# Reshaping a nanobody against PurS

The starting design is a nanobody for which modelling finds no reliable way of sitting on its target, the PurS subunit of phosphoribosylformylglycinamidine synthase from Actinomycetes. Every complex here is a computed model, and every binding outcome is a prediction drawn from such models rather than a measurement.

Target sequence: MPVPVAAAGKLLDVRCPSPGASTTTEEQHVARVVVEVMPKAEILDPQGQAITGALSRLGFAGVTDVRQGKRFELEVDGSVGDEELEKIAESLLANTVIEDWAIRRIDGDA

Starting nanobody: QVQLVETGGGLVQAGGSLRLSCAASGSTYIIYRMGWFRQAPGKEREFVATINRSRTEIYYADSVKGRFTISRDNGKNMVYLQMHSLKPEDTAIYYCAATVWSGPPTEEAFAYWGQGTQVTVSS

This is the structural model for those sequences.
């Protein structure tokens, strides 16, 4: 029987993302936030270019570009607003000279 | 998957006011910037205004500064363009646009577009 990793997790049984959850509930104490960080379109991504070349040689001709990035998963309480998340992404998670970031709040889905 | 629908366009006399609305639906919590662009007949589409999700970065084209105000209600997934002191030169189809990424608010950065709403300003 596989051992679930969730044993280390805590109580909220809600792991959103849930694109089908359009109605806001009143549970607000812990939220899950995803921050994705990608190189800016104009910035060279050598590992992505190398992967694209390798895929062509291996016969996956339909793949014309690959770009690599980072994903951060944050658990935050309701006091953390959009401005604070933007500052975290901008100052700590991305090098904004060469990268862009995108933020998704899972439990904020209404 | 984000869909954008503009409303509020119409005919108005010069000097008048209109308020455009853009309703976002789908995976709206991924949207970082929303904005407005416009295209007059025979001209290229041009930037009008943008606003980020926290409402701390707001930009306007020089031609509309002081007359137009962009605002955003994240709870309703709406962005608005309040237009005052309208001129015949503001006549155009107005498009709502959105992006998930933090980068510069250029037209190329916007992946999601509405179908547009006509604004006509008569003398």
């Amino acid at each position: 029987m596989p051992v679930p990793v969730a044993a280390a997790g805590k109580l909220l049984d809600v792991r959103c993302p849930s694109p089908g959850a359009s109605t806001t509930t009143e549970e607000q104490h812990v939220a899950r936030v995803v921050v994705e960080v990608m190189p800016k379109a104009e910035i060279l991504d050598p590992q992505g270019q190398a992967i694209t070349g390798a895929l062509s040689r291996l016969g996956f001709a339909g793949v014309t570009d690959v770009r690599q990035g980072k994903r951060f998963e944050l658990e935050v309480d309701g006091s953390v607003g959009d401005e604070e998340l933007e500052k975290i992404a901008e100052s700590l998670l991305a090098n904004t000279v060469i990268e862009d970031w995108a933020i998704r709040r899972i439990d904020g889905d209404a | 998957q984000v869909q954008l629908v503009e409303t509020g366009g119409g005919l108005v006399q010069a000097g008048g006011s209109l308020r455009l609305s853009c309703a976002a639906s789908g995976s709206t919590y991924i949207i970082y910037r929303m904005g407005w662009f416009r295209q007059a007949p025979g001209k290229e589409r041009e930037f009008v205004a943008t606003i980020n999700r926290s409402r701390t970065e707001i930009y306007y084209a020089d031609s509309v500064k002081g007359r137009f105000t962009i605002s955003r209600d994240n709870g309703k997934n709406m962005v608005y363009l309040q237009m005052h002191s309208l001129k015949p030169e503001d006549t155009a189809i107005y498009y709502c646009a959105a992006t998930v990424w933090s980068g510069p608010p250029t037209e190329e950065a916007f992946a999601y577009w509405g179908q547009g709403t006509q604004v006509t300003v008569s003398s």

Residues are numbered sequentially along each chain, not by an antibody scheme.

## S102R

Binder Ser102, in the CDR3 loop, has no contacts we can assign. What happens if it becomes a long, positively charged arginine?

Prediction: The replacement is computed to be unfavorable. The mutant has no dependable pose either, so contacts cannot explain the result. The starting sequence remains the working design.

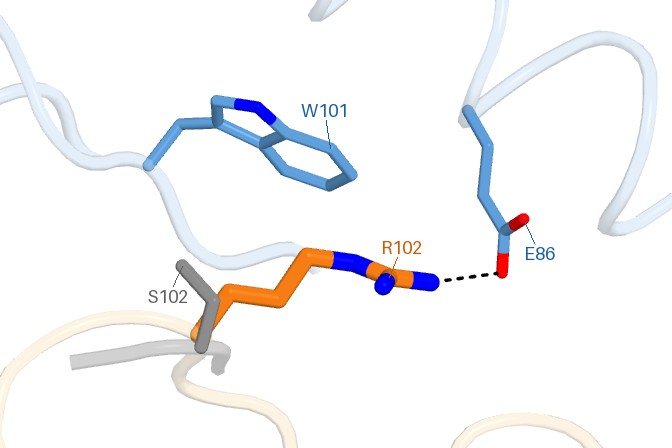
S102R overlaid near target Glu86 and Trp101, with the old side chain gray, the new one orange and target residues blue. Only one of the repeated predictions is pictured each time, with dashes for its possible hydrogen bonds; a bond that most other predictions lack is treated as absent in the text.

## Y29P, Y32I and W101K

Binder Tyr29 and Tyr32 in CDR1 and Trp101 in CDR3 likewise have no defined partners. What comes of trading these aromatics for proline, isoleucine and lysine?

Prediction: A predicted gain makes this mutant the working design. A pose emerges, with binder Ile32 against target Trp101, binder Lys101 against target Asp100 and Ala102, and binder Pro29 grazing target Ile103 and Arg104. Isoleucine may fit where tyrosine is too bulky, but the three replacements cannot be credited separately.

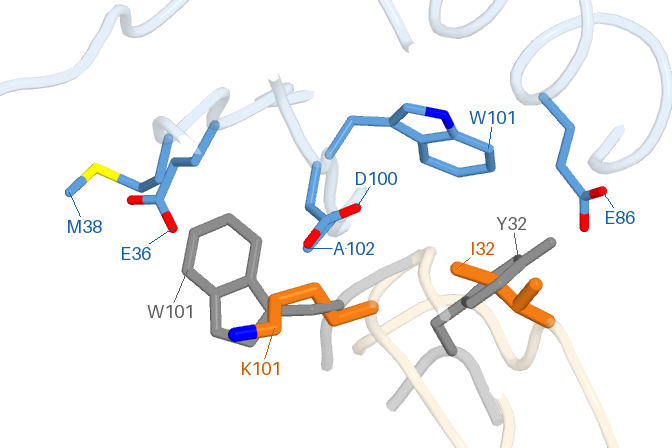
W101K and Y32I with target Glu36, Met38, Glu86, Asp100, Trp101 and Ala102.

## P29Y

Binder Pro29 only brushes target Ile103 and Arg104. What if tyrosine returns there?

Prediction: The calculation strongly disfavors it, and proline stays. The nanobody loses its defined placement. With so little contact of its own, proline may be helping by restricting the loop's shape in this particular sequence.

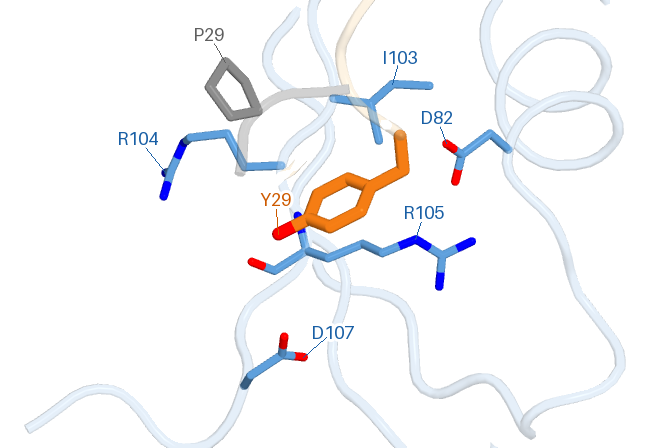
P29Y overlaid near target Ile103, Arg104 and Arg105.

## P29A, R53P and S102N

Binder Pro29 makes its light contact, while Arg53 in CDR2 lies against target Glu83 and forms a salt bridge with Glu86. Binder Ser102 hydrogen-bonds to target Asp100 and to the backbone of target Trp101. How do alanine, proline and asparagine fare in their places?

Prediction: Together they are predicted to weaken binding greatly, leaving no reliable pose. Proline cannot keep the salt bridge, and asparagine may disturb serine's hydrogen bonds, though the share of each is unknown.

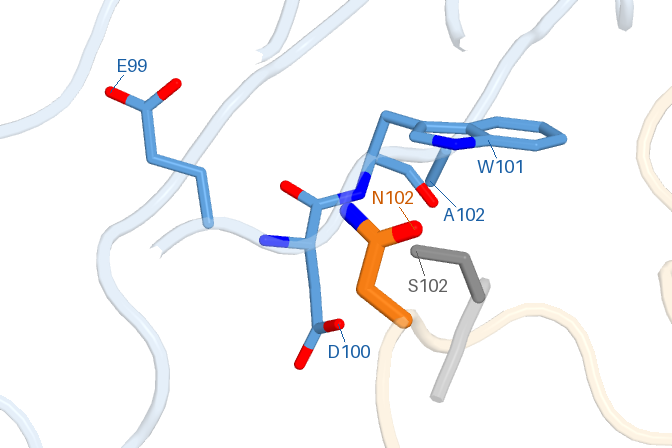
S102N overlaid near target Glu99, Asp100, Trp101 and Ala102.

## S102W

Binder Ser102 nestles against target Trp101, bonding to its backbone through both main chain and hydroxyl. What does tryptophan do in serine's place?

Prediction: The result is a large predicted loss, with no settled placement. The hydroxyl is gone, and the bulky ring probably hinders the close approach of the two backbones.

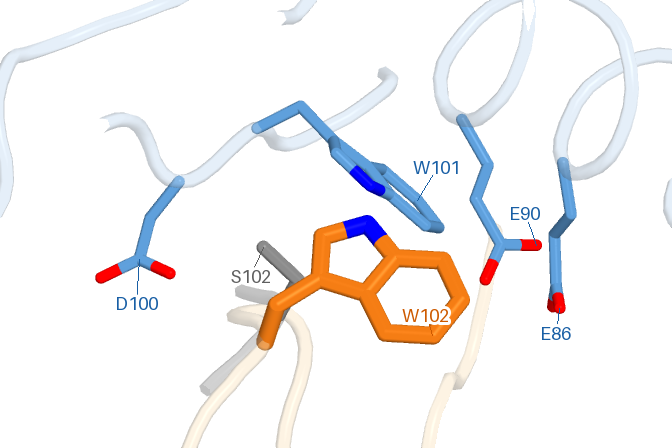
S102W overlaid near target Glu86, Glu90, Asp100 and Trp101.

## T28N

Binder Thr28, in CDR1, rests against target Arg104. What changes with asparagine, another small polar residue?

Prediction: The replacement is computed to be about neutral, and the working design keeps threonine. Asparagine retains the contact and hydrogen-bonds to the backbone of target Arg105. Binder Arg53 adds a salt bridge to target Asp82, but binder Ile30 leaves target Leu85, so the changes may cancel.

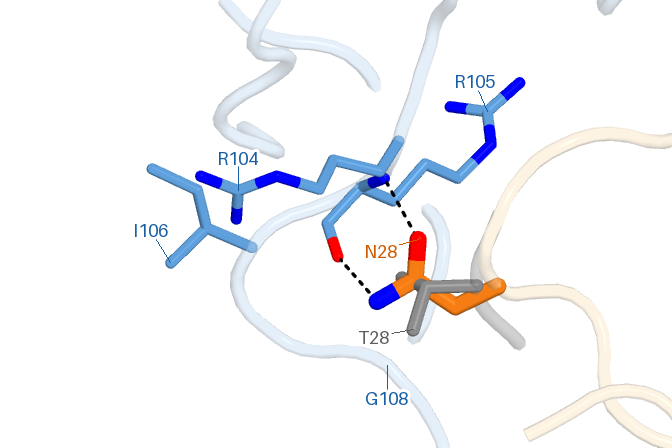
T28N with target Arg104, Arg105, Ile106 and Gly108.

## T28L and P29V

Binder Thr28 leans on target Arg104, and binder Pro29 skims target Ile103 and Arg104. What follows if both become branched hydrophobic residues?

Prediction: The pair is disfavored by the calculation, and the pose becomes uncertain. Leucine may suit these charged surroundings poorly, or the loop may miss proline's rigidity.

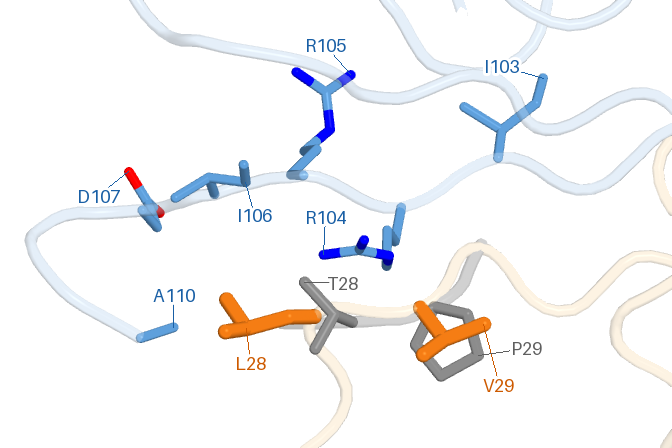
T28L and P29V with target Ile103, Arg104, Arg105 and Ile106.

## K101W and S102G

Binder Lys101 touches target Asp100 and Ala102, while binder Ser102 hydrogen-bonds to target Asp100 and Trp101. What if the first grows to tryptophan and the second shrinks to glycine?

Prediction: This mutant is computed to be highly unfavorable and cannot be placed reliably. Glycine removes the hydroxyl and loosens the backbone, a plausible cause, but this pair alone cannot tell us what tryptophan contributes.

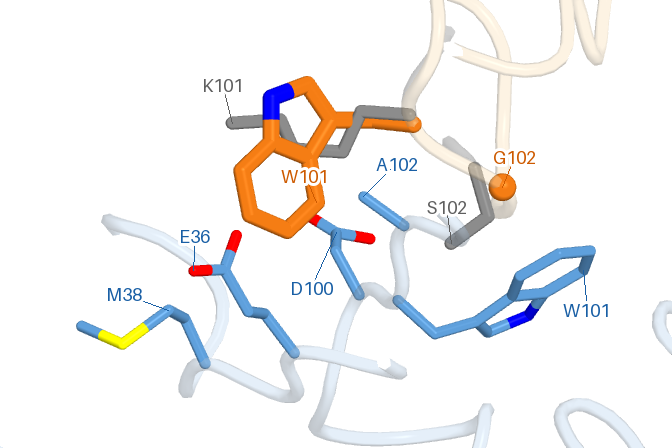
K101W and S102G with target Glu36, Met38, Asp100, Trp101 and Ala102.

## R53P and S102A

Binder Arg53 meets target Glu83 and Glu86, and binder Ser102 meets target Asp100 and Trp101. How does the interface respond to proline and alanine?

Prediction: A large loss is predicted, and no clear pose remains. Alanine is small, so crowding at 102 is unlikely. The missing hydroxyl, the missing charge or a proline-distorted CDR2 could each be responsible.

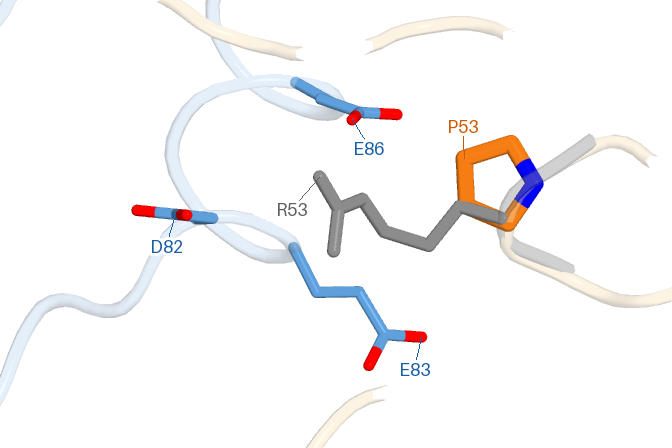
R53P overlaid near target Asp82, Glu83 and Glu86.

## T28N and K101W

Binder Thr28 contacts target Arg104, and binder Lys101 contacts target Asp100 and Ala102. What do asparagine and tryptophan do together, with binder Ser102 left in place?

Prediction: They are predicted to strengthen binding, and both enter the working design. Binder Trp101 spreads across target Glu36, Met38, Asp100, Trp101 and Ala102. Binder Asn28 lies against target Arg104 and Arg105, hydrogen-bonding to the latter's backbone.

Nearby, binder Pro29 settles onto target Arg104, and binder Ser102 exchanges its bond to target Asp100 for another to target Trp101. Binder Ile30 and Arg53 lose touch with target Leu85 and Glu83, respectively. Since T28N alone is about neutral, the broad ring covering the target's strands probably supplies the gain, perhaps with asparagine's help.

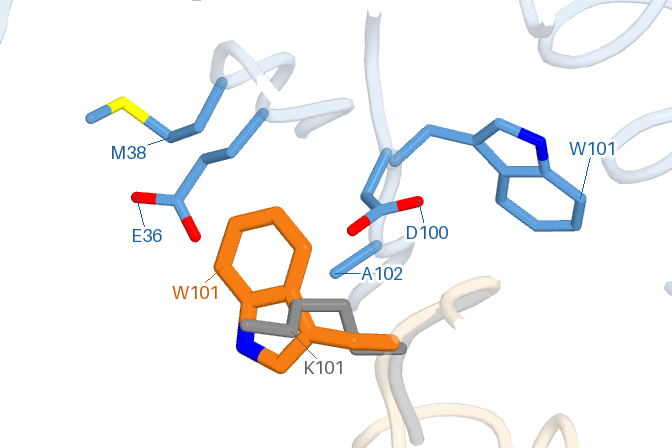
K101W with target Glu36, Met38, Asp100, Trp101 and Ala102.

## I30N and S102A

Binder Ile30, in CDR1, packs against target Asp82 and Ile103 and pairs with the latter's backbone. Binder Ser102 pairs similarly with target Trp101. What if they become asparagine and alanine?

Prediction: The calculation heavily disfavors this mutant, whose position is unresolved. Both new residues could still make backbone bonds, which suggests that the isoleucine's hydrophobic packing, the serine's hydroxyl or both help hold those bonds in place.

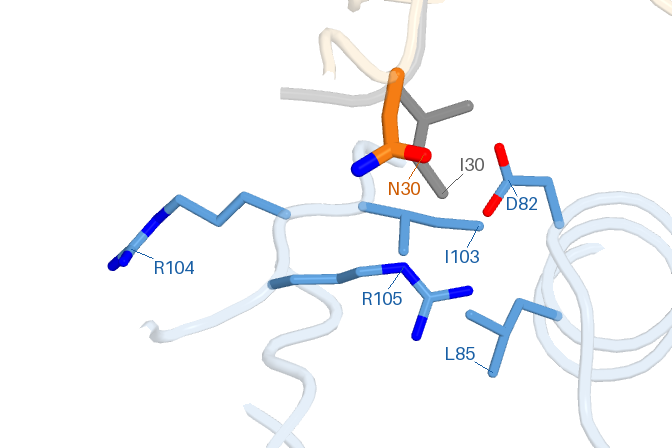
I30N overlaid near target Asp82, Leu85 and Ile103.

## I32N, R53K and S102D

Binder Ile32 and Ser102 both meet target Trp101, and binder Arg53 now forms salt bridges with target Asp82 and Glu86. What is the effect of asparagine at 32, lysine at 53 and aspartate at 102?

Prediction: The predicted loss is large, with no trustworthy pose. Lysine preserves the positive charge, but asparagine gives up hydrophobic surface and aspartate brings negative charge toward an acidic region. Any of the three may contribute.

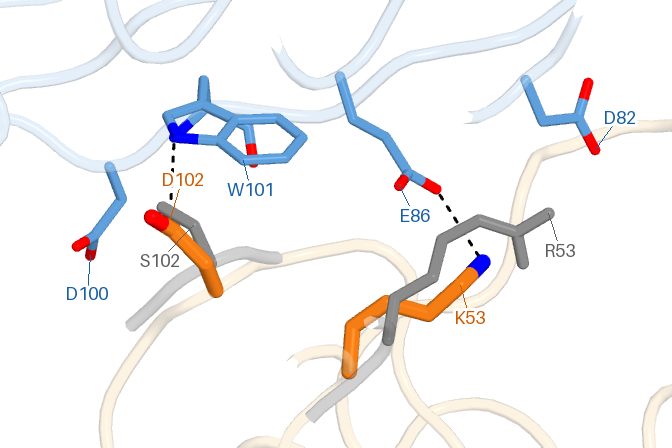
S102D and R53K with target Asp82, Glu86, Asp100 and Trp101.

## W101E

Binder Trp101 covers target Glu36, Met38 and the stretch from Asp100 to Ala102. How does glutamate compare?

Prediction: It is computed to be unfavorable, so tryptophan stays. The pose survives, with small contact shifts elsewhere, but glutamate reaches only target Ala102. Reduced packing probably combines with repulsion from target Glu36 and Asp100.

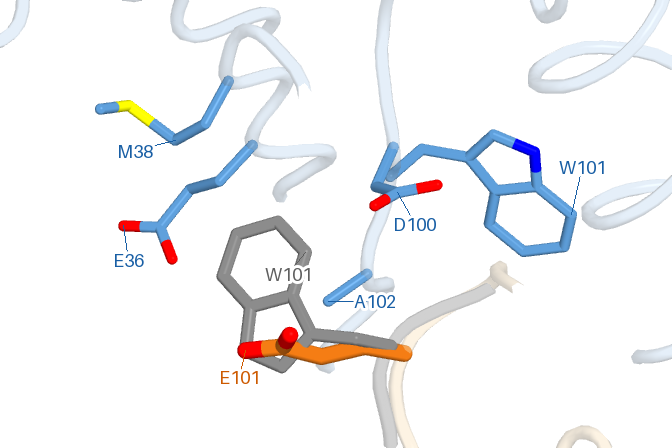
W101E with target Glu36, Met38, Asp100, Trp101 and Ala102.

## I30N, I32D and W101M

Binder Ile30 sits on target Asp82 and Ile103, binder Ile32 on target Trp101, and the binder's own Trp101 on the patch around target Met38 and Ala102. What happens with asparagine, aspartate and methionine?

Prediction: These replacements are predicted to weaken binding sharply, and the pose is no longer defined. Making both isoleucines polar while removing the ring likely strips away too much nonpolar contact.

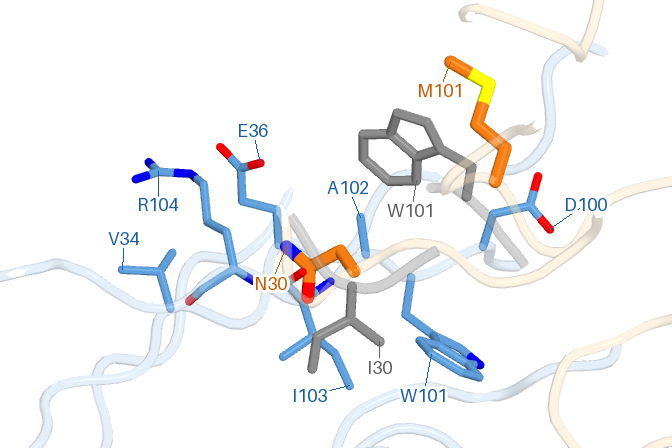
W101M and I30N overlaid near target Glu36, Trp101, Ala102 and Ile103.

## P29Y alongside Asn28 and Trp101

Binder Pro29 now rests on target Arg104, in a working design carrying Asn28 and Trp101. What does tyrosine do here?

Prediction: It is favored by the calculation and joins the working design. Tyrosine lies along target Ala102, Ile103 and Arg104 and hydrogen-bonds to target Glu36. Binder Asn28 gains a backbone-to-backbone bond with target Arg105, and binder Ile30 regains target Leu85.

The same replacement is a large predicted loss alongside binder Thr28 and Lys101. One or both of the intervening changes presumably position the loops so that the ring can fit.

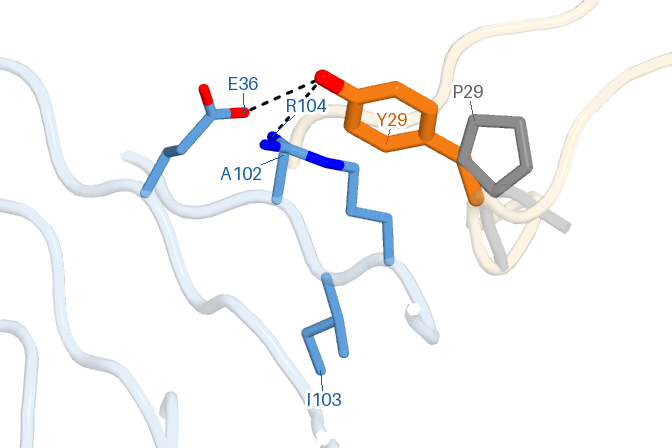
P29Y with target Glu36, Ala102, Ile103 and Arg104.

## I32V, S102T and G103W

Binder Ile32 touches target Glu86 and Trp101, binder Ser102 bonds to that tryptophan, and Gly103 in CDR3 just reaches target Lys40 and Asp100. How do valine, threonine and tryptophan fare?

Prediction: They are computed to be very unfavorable, with no convincing placement. Tryptophan in place of glycine is the most drastic change and may crowd or reshape the loop, but the two conservative replacements cannot be cleared.

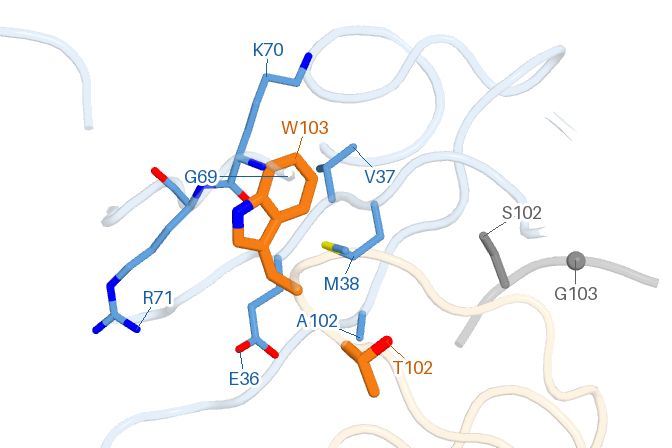
S102T and G103W overlaid near target Glu36, Met38, Lys70 and Ala102.

## S102R alongside Asn28 and Ile32

Binder Ser102 packs against target Trp101 and hydrogen-bonds to it through both main chain and side chain. What does arginine do in this setting?

Prediction: It brings a predicted loss, and serine stays. Arginine keeps the backbone pairing and the packing, and adds a salt bridge to target Glu90. That bridge apparently does not repay the loss of serine's other hydrogen bonds.

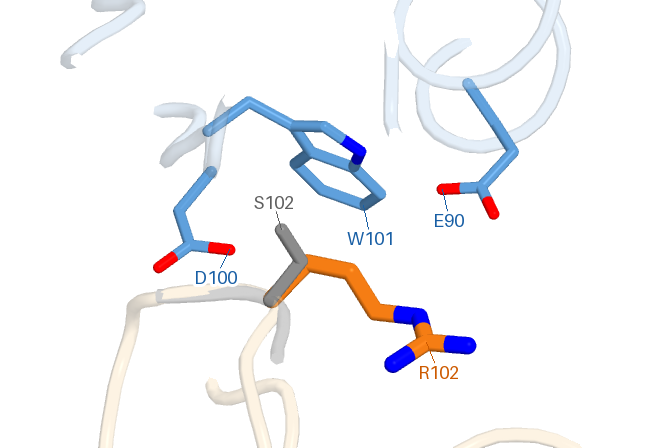
S102R with target Glu90, Asp100 and Trp101.

## What PurS wants from a binder

The best design overall is the working design with Asn28, Tyr29, Ile32 and Trp101. It shows a large predicted gain over the start, and its interface is modelled with moderate confidence. Because binder positions 29 and 101 return to their original residues, the only net replacements are T28N and Y32I.

Final nanobody: QVQLVETGGGLVQAGGSLRLSCAASGSNYIIIRMGWFRQAPGKEREFVATINRSRTEIYYADSVKGRFTISRDNGKNMVYLQMHSLKPEDTAIYYCAATVWSGPPTEEAFAYWGQGTQVTVSS

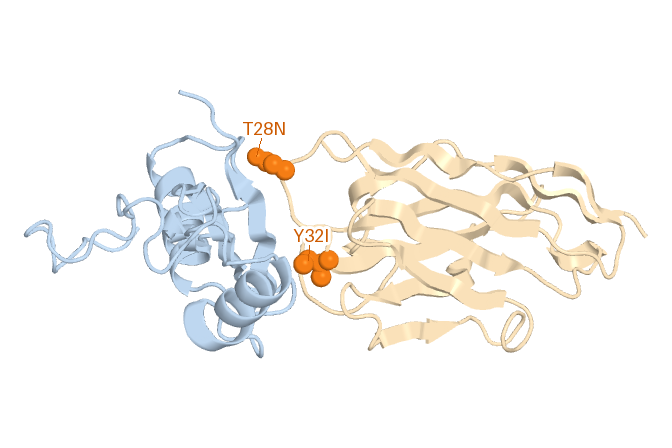
The whole final complex, with the target pale blue, the binder pale orange and the side chains that differ from the start as orange spheres.

The predictions favor a binder that follows the target strand from Trp101 to Arg105, pairing with its backbone through binder Ser102, Ile30 and Asn28. Hydrophobic side chains at binder positions 30 and 32 span that strand and the neighboring helix, while a positive binder Arg53 meets the helix's Asp82 and Glu86. A broad aromatic at binder position 101 covers the patch around target Met38 and Ala102. Tyrosine at binder position 29 adds packing and a hydrogen bond, provided the surrounding residues suit it.

The predictions disfavor an acid at binder position 101 and bulky residues at 102, where no tested alternative improves on small, hydroxyl-bearing serine. On the less direct evidence of combined replacements, they also argue against polar residues at binder positions 30 and 32, proline at 53 and tryptophan at 103.